# Minibinder mutants against a nitroreductase

The target is the nitroreductase from uncultured Pseudoteredinibacter sp.

Target sequence: MDTIDAIKTRISTRAFLDTPISQAEVEEILDIARFSPSSSNLQPWGTVVLAGDSRKAATDLALNTLMKNPAGEADEFPVYPDNLPQKYQDRRAGVGKAMYELMGIERQDEAARQAWAVDNFNFYGAPVAIFFTIDRVHGRNQWASLGMFMQTVCLVAHAKGYGTCMQEIWAMVRNSLHSHLQLDDKDVIYAGLALGHPDKSKAVNSLRTEREAVSGFSQFSGF

Starting binder: METREERLKKAKEKLDEIGEEFGFNPAFVKIAFGVAVLRSEKGEDIDPEVILDELIEKMALMSWD

In silico complex, binder last:
Amino acid sequence: MDTIDAIKTRISTRAFLDTPISQAEVEEILDIARFSPSSSNLQPWGTVVLAGDSRKAATDLALNTLMKNPAGEADEFPVYPDNLPQKYQDRRAGVGKAMYELMGIERQDEAARQAWAVDNFNFYGAPVAIFFTIDRVHGRNQWASLGMFMQTVCLVAHAKGYGTCMQEIWAMVRNSLHSHLQLDDKDVIYAGLALGHPDKSKAVNSLRTEREAVSGFSQFSGF
Amino acid sequence: METREERLKKAKEKLDEIGEEFGFNPAFVKIAFGVAVLRSEKGEDIDPEVILDELIEKMALMSWD
């Protein structure tokens, strides 16, 4: 797949086939993705890759944790800032609206709405889960490098015919997940990733989110 | 006038009814009731349908695009 095509056609896959992905196939994705750039080549990223019963155990852990702490765990790294400006609130609301419209899920459809919300912790049915970690010592520049690595993983997977979805929901159970995975105190879990074969029969996988025009985020000088 | 305990009992019964009627994941129903308990302790509204709506919306939107 051409690089430009991969960038333009990569989506967040939110419905997966049960078809397994081998450890060797995931290793190949990561072996390519490690060529992602990083500040001073520090390569600050780590991964925890789960499949089968281990992946299912992460789902069960999240639900059990929230039954004991329904507000979610205290989060050192909040998903959103306080007082998110209206422009960004509107973008978030727009994605949610488009998603429910594509799935045909009406506001009053309690069963479908609940099943959809819970499915996020189930990696949308994906057979493989990846958790991205970073050493706590790192600052803003290294976190940007982690973000580049995460997207590189998604682009490589897409080019090979897999689907991915990066997930923020694990912030709700970050401490319990950290303990469950037996991570060193220095390691911070940033985000999850669902990885699998996309179920192309599911309308939610047709979602294409809007992008602001270049003039909306760019200033040019010296041309 | 209903006590806090009477309101929580009604909320639990309503959440259990909704969960059974629509086949909710049992863990999700327990999470929603836990939110009702926390809000009741703060003197906040514990309407089961509002709690379910807000919890569903929060969990559904916590992924990237």

Every structure and binding outcome here is computationally predicted rather than measured.

## 1. Positions 24 and 30

With p.Phe24Lys and p.Lys30Leu applied, predicted binding to the target is greatly reduced. In the starting binder, loop residue Phe24 lies against target Glu110, Ala111 and Gln114, while Lys30 in helix 2 rests on target Met67. The mutant has no reliable placement. Losing the flat aromatic surface is a plausible cause, though either mutation could be responsible.

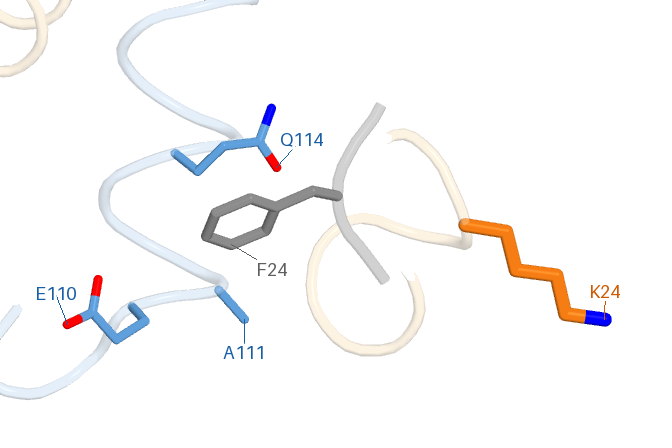
Close-up of p.Phe24Lys laid onto the earlier design's pose near target Glu110, Ala111 and Gln114, with the old side chain gray, the new one orange and target residues blue. These views use one predicted model apiece and draw its polar contacts as dashes; the text counts only contacts that most of the models share.

## 2. Positions 28 and 63

Following p.Phe28Tyr and p.Ser63Trp, the modelled complex is far less stable. Binder Phe28 in helix 2 normally covers target Gln114 and Val118, and Ser63 in the C-terminal loop hydrogen-bonds to target Arg14 and Tyr124. No convincing pose emerges. Tryptophan may be too bulky for that polar site, and the tyrosine hydroxyl may be costly to bury.

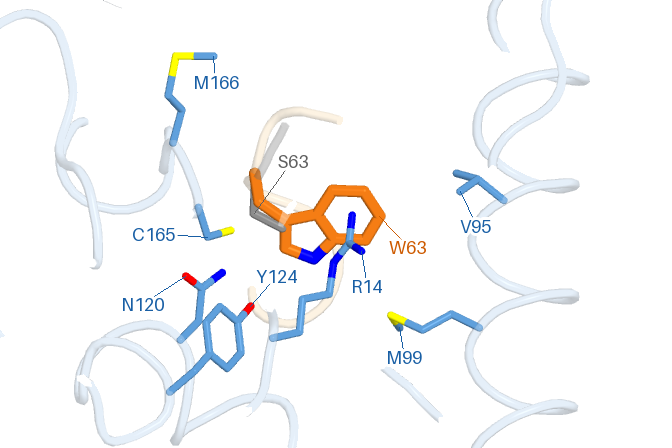
The p.Ser63Trp site, with target Arg14, Asn120, Tyr124 and Cys165.

## 3. Positions 61 and 63

If the binder undergoes p.Leu61Phe and p.Ser63Asn, its complex is predicted to form more readily. In the binder's C-terminal loop, Leu61 only grazes target Tyr80 and Gly96, whereas Phe61 lies against target Gly96, Met99 and Tyr100 and makes a backbone hydrogen bond to Asn120. Binder Asn63 keeps serine's hydrogen bonds, adds target Asn120 and packs against Arg14 and Cys165.

Binder Met62 gives up backbone bonds to target Asn120 and Ile169, but fuller packing and the amide's extra bonding capacity probably outweigh this. Both mutations carry forward in the current lead.

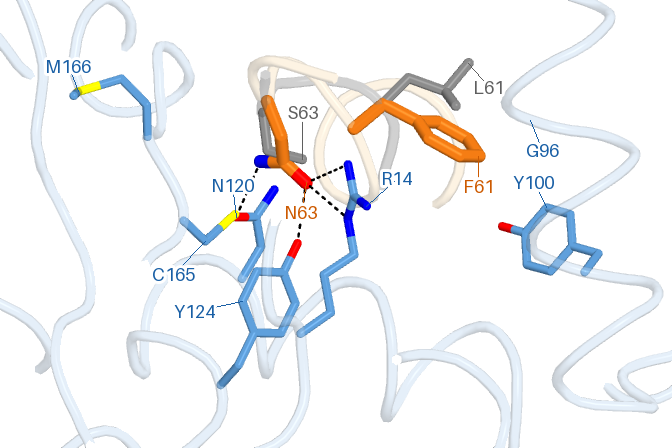
Mutations p.Ser63Asn and p.Leu61Phe among target Arg14, Gly96, Tyr100, Asn120 and Tyr124.

## 4. Positions 30 and 61

With p.Lys30Phe and p.Phe61Leu applied, expected binding drops sharply, and the binder cannot be placed with confidence. The mutant surrenders the ring against target Met99 and Tyr100 and puts a rigid one beside target Met67. The starting binder docks with Leu61, so I suspect Phe30, although the reversion is not tested alone.

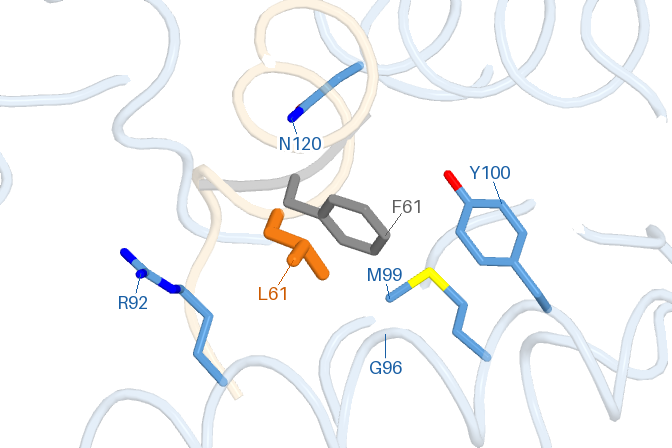
The p.Phe61Leu site beside target Gly96, Met99, Tyr100 and Asn120.

## 5. Positions 27 and 65

Following p.Ala27Phe and p.Asp65Ser, the predicted complex is much less stable. In the current lead, Ala27 of helix 2 sits against target Leu63 and Met67, and terminal Asp65 forms a salt bridge with target Arg14 and touches Thr209. The mutant's position is unresolved. Serine cannot supply that side-chain charge, and the phenyl ring may fit poorly.

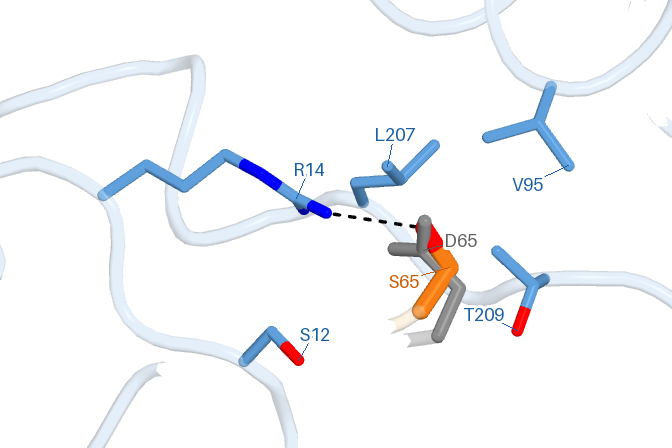
Mutation p.Asp65Ser near target Ser12, Arg14 and Thr209.

## 6. Positions 27 and 62

If the binder undergoes p.Ala27Ile and p.Met62Phe, its complex is expected to form far less readily. Binder Ile27 keeps alanine's partners. In the loop, Phe62 retains methionine's contacts with target Val79, Glu168 and Ile169 and adds Tyr80. Binder Ile56 loses target Ala117 while binder Phe24 picks up Ala111, but such small shifts do not explain so large a decline.

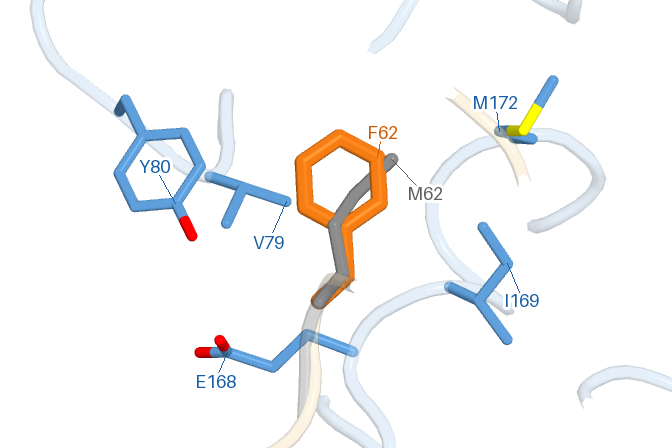
Mutation p.Met62Phe among target Val79, Tyr80, Glu168 and Ile169.

## 7. Positions 31 and 59

With p.Ile31Phe and p.Met59Gln applied, modelled binding is severely weakened, leaving no dependable pose. The current lead's Ile31 in helix 2 meets target Leu66, Met67 and Pro70, and its Met59 in helix 3 meets target Ala117, Val118 and Phe121. Both surfaces are hydrophobic. Glutamine would presumably bury an unpaired amide, while phenylalanine may have the wrong shape for isoleucine's place.

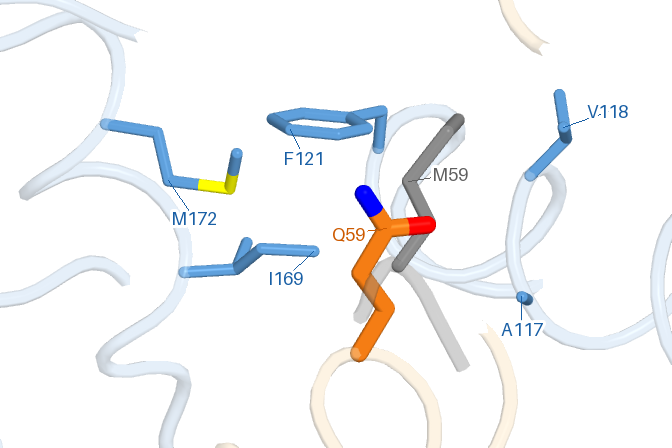
The p.Met59Gln site, with target Ala117, Val118, Phe121, Ile169 and Met172.

## 8. Positions 24 and 56

Following p.Phe24Asn and p.Ile56Gln, the computed complex is markedly less stable and its geometry uncertain. In the current lead, Phe24 covers target Glu110 and Gln114, and Ile56 in helix 3 leans on target Arg113, Gln114 and Ala117. Polar residues also present hydrocarbon stems, which these amides probably cover less well than the hydrophobic side chains they replace.

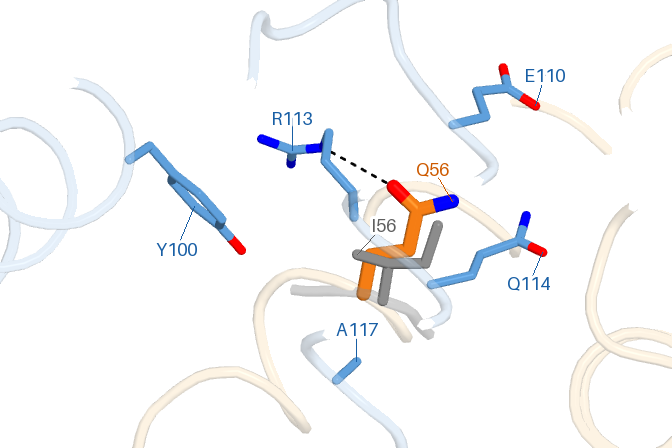
Mutation p.Ile56Gln beside target Arg113, Gln114 and Ala117.

## 9. Positions 22 and 28

If the binder undergoes p.Phe22Asp and p.Phe28Tyr, its complex is predicted to form much less readily. No credible docking remains. Binder Phe22 in helix 1 had packed against target Glu110 and Ala111, where aspartate could be repelled by the glutamate. Tyr28 again accompanies a large loss, suggesting that a hydroxyl is unwelcome near target Val118, though both times it has a companion mutation.

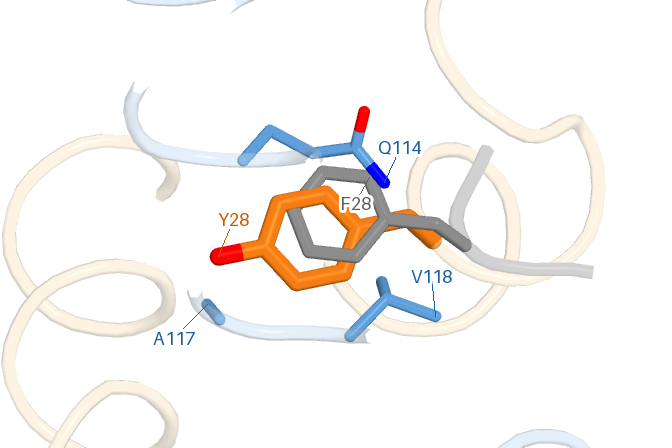
Mutation p.Phe28Tyr near target Gln114, Ala117 and Val118.

## 10. Positions 35 and 59

With p.Val35Met and p.Met59Trp applied, predicted binding is enhanced. Binder Trp59 keeps methionine's packing on target Ala117, Val118 and Phe121 and its backbone bond to Asn120, and now reaches target Leu63, Leu66, Ile169 and Met172. The indole seems to fill a hydrophobic pocket that methionine only partly occupies.

In helix 2, Met35 extends valine's contact with target Pro70 to Ala71, and may share the credit. Backbone hydrogen bonds also shift: binder Met62 regains target Ile169, while binder Phe61 loses target Asn120. This mutant becomes the current lead.

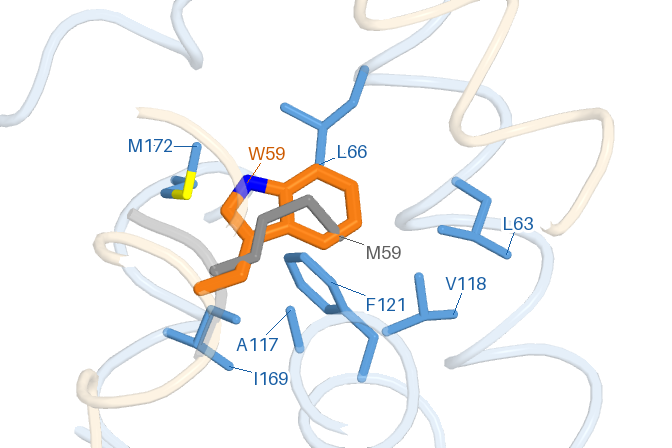
Mutation p.Met59Trp among target Leu63, Leu66, Ala117, Val118, Phe121, Ile169 and Met172.

## 11. Positions 27 and 57

Following p.Ala27Arg and p.Glu57Asp, the modelled complex is about equally stable. Binder Arg27 keeps alanine's contacts and adds a salt bridge to target Asp60 and a hydrogen bond to Asn64. In helix 3, where Glu57 has no persistent partner, Asp57 engages target Tyr100 and Arg113. These polar bonds perhaps only repay the cost of displacing water, and neither mutation is kept.

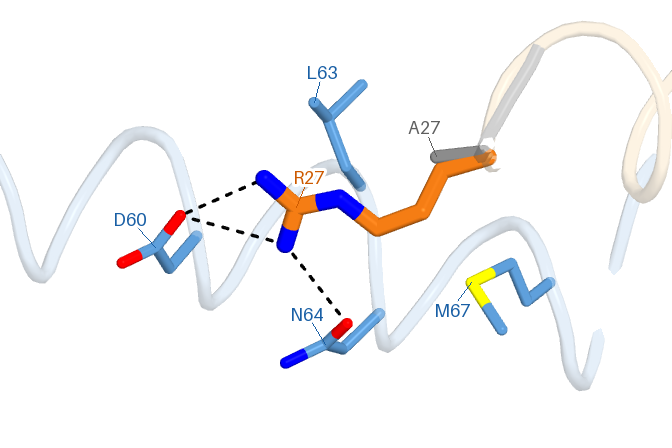
Mutation p.Ala27Arg beside target Asp60, Leu63, Asn64 and Met67.

## 12. Positions 28 and 38

If the binder undergoes p.Phe28Leu and p.Leu38Gln, its complex is expected to form less readily. Binder Leu28 still meets target Gln114 and Val118, and Gln38 in helix 2 still meets target Pro70. The partners are unchanged, but a smaller side chain at one site and a more polar one at the other probably bury less hydrophobic surface.

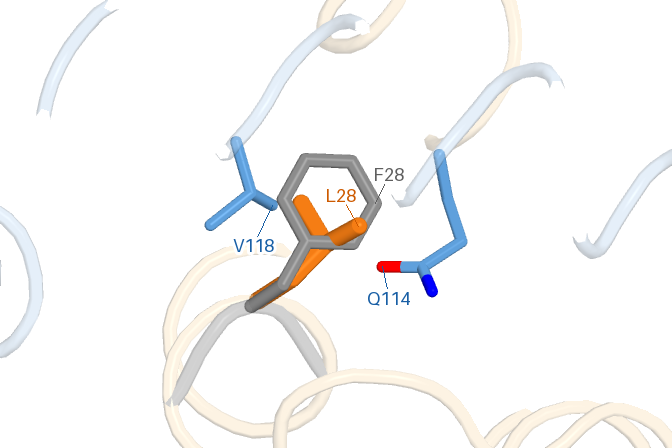
Mutation p.Phe28Leu against target Gln114 and Val118.

## 13. Positions 28 and 57

With p.Phe28Leu and p.Glu57Phe applied, computed binding is again reduced. Binder Leu28 keeps the same partners, and Phe57, like the glutamate, finds no lasting contact. The mutation shared with the previous mutant is the likelier cause, suggesting that leucine cannot match the aromatic ring's coverage.

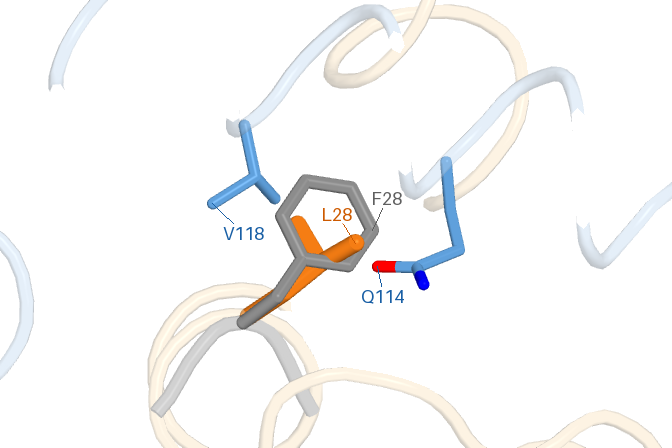
The p.Phe28Leu site in this mutant, with target Gln114 and Val118.

## 14. Positions 27 and 28

Following p.Ala27Val and p.Phe28Arg, the predicted complex is far less stable, with no trustworthy pose. Arginine would replace the ring on target Val118 with a charge, near target Arg113. Valine, a β-branched residue like the earlier Ile27, may also suit the helix poorly. Size alone seems an unlikely objection at binder position 27, since flexible arginine is tolerated there.

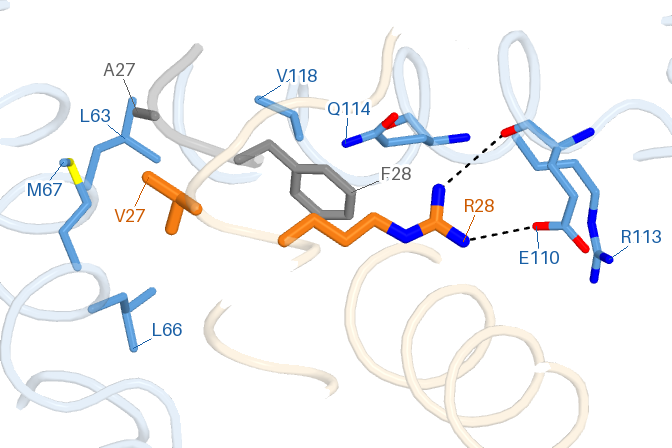
Mutations p.Phe28Arg and p.Ala27Val near target Leu63, Met67, Arg113, Gln114 and Val118.

## 15. Positions 31 and 35

If the binder undergoes p.Ile31Met and p.Met35Leu, its complex is modelled to form much less readily. Binder Met31 retains isoleucine's partners, but Leu35 merely brushes target Pro70 and Ala71. Binder Leu38, Ile56 and Met62 also lose target Pro70, Ala117 and Met172, respectively. The packing appears to loosen widely, despite added hydrogen bonds from the binder's tail.

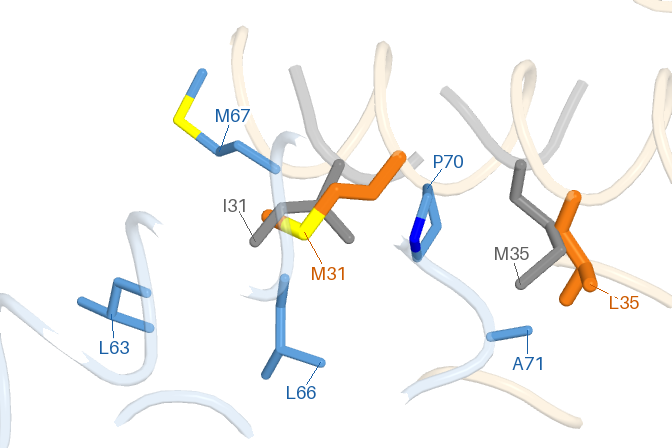
Mutations p.Ile31Met and p.Met35Leu along target Leu66, Met67, Pro70 and Ala71.

## 16. Positions 38 and 58

With p.Leu38Met and p.Lys58Arg applied, predicted binding is essentially maintained. Binder Met38 touches target Ala71 as well as Pro70. In helix 3, Arg58 keeps lysine's packing on target Met172 and hydrogen-bonds to the Ala71 backbone, as lysine does in an earlier lead. These conservative exchanges seem to add little, and the current lead stands.

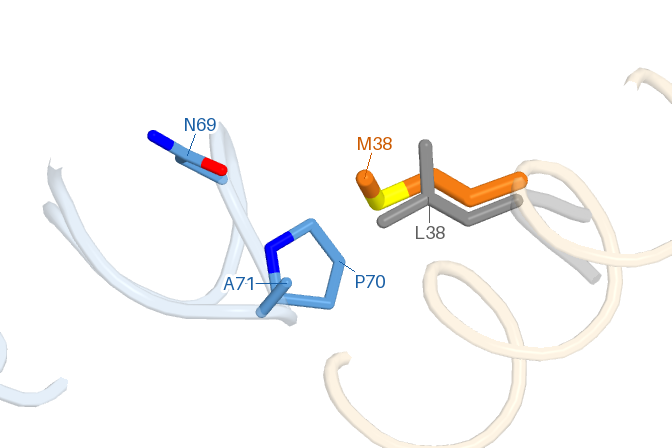
Mutation p.Leu38Met beside target Asn69, Pro70 and Ala71.

## 17. Positions 34 and 57

Following p.Gly34Ala and p.Glu57Arg, the computed complex is more stable. Binder Gly34 scarcely reaches target Pro70, whereas alanine's methyl packs against it and should also steady helix 2. Binder Arg57 sits near the like-charged target Arg113, so alanine is the more plausible contributor, though it is not isolated.

Binder Ile31 gains target Leu63, and binder Lys58 and Phe61 recover their hydrogen bonds to target Ala71 and Asn120. Binder Ala27 and Ala60 lose packing on target Met67 and Ala117. Both mutations enter the current lead.

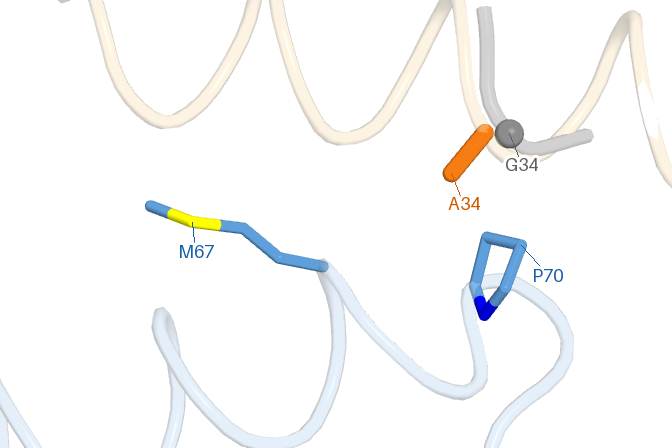
Mutation p.Gly34Ala beside target Met67 and Pro70.

## 18. Positions 30 and 59

If the binder undergoes p.Lys30Ile and p.Trp59Arg, its complex is predicted to form far less readily, and no pose is well supported. Replacing Trp59 would put a charge into the target's hydrophobic pocket, the likeliest problem. However, every hydrophobic replacement of binder Lys30 also accompanies a large loss, so that lysine may matter beyond its contact with target Met67.

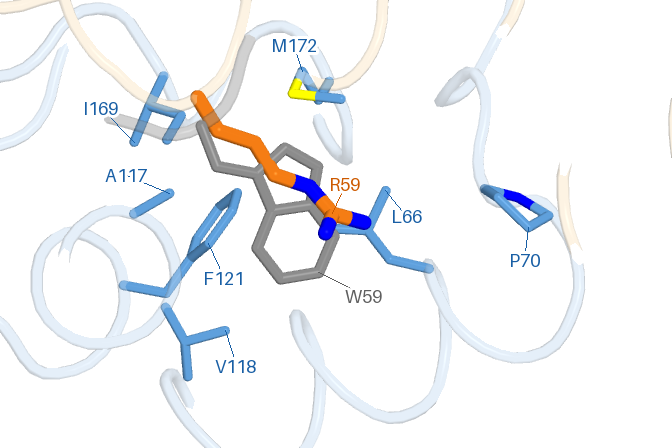
The p.Trp59Arg site among target Leu66, Val118, Phe121, Ile169 and Met172.

## What the predictions favor

The best design is mutant 17, carrying p.Gly34Ala, p.Val35Met, p.Glu57Arg, p.Met59Trp, p.Leu61Phe and p.Ser63Asn. Its interface is confidently modelled, and its predicted binding is far better than the starting binder's.

Final binder: METREERLKKAKEKLDEIGEEFGFNPAFVKIAFAMAVLRSEKGEDIDPEVILDELIRKWAFMNWD

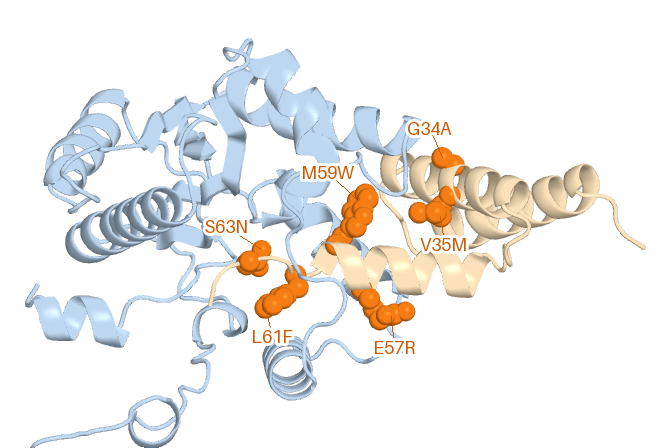
The whole final complex, with the target pale blue, the binder pale orange and side chains that differ from the start as orange spheres.

The predictions favor a large aromatic at binder position 59, filling the pocket around target Leu66, Val118, Phe121 and Ile169. They also favor phenylalanines at binder positions 22, 24 and 28, with Ile56, over the target helix from Glu110 to Val118. Binder Ile31, Ala34, Met35 and Leu38 supply close aliphatic packing around target Pro70, with Lys30 best retained beside target Met67.

In the binder's tail, the favored arrangement is Phe61 against target Met99, Asn63 bonding to target Arg14, Asn120 and Tyr124, and Asp65 pairing with target Arg14. Binder Met62 and the unvaried Trp64 add hydrophobic packing and backbone bonds to target Glu168 and Met166, respectively.

The models disfavor polar or charged replacements at the hydrophobic anchors, any tested substitute for binder Phe28, a bulky ring at binder position 63, and β-branched or aromatic residues at binder position 27. Extra polar bonds from binder positions 27 and 57 bring no clear predicted gain. Because the mutations come in pairs, each single-position preference remains an inference.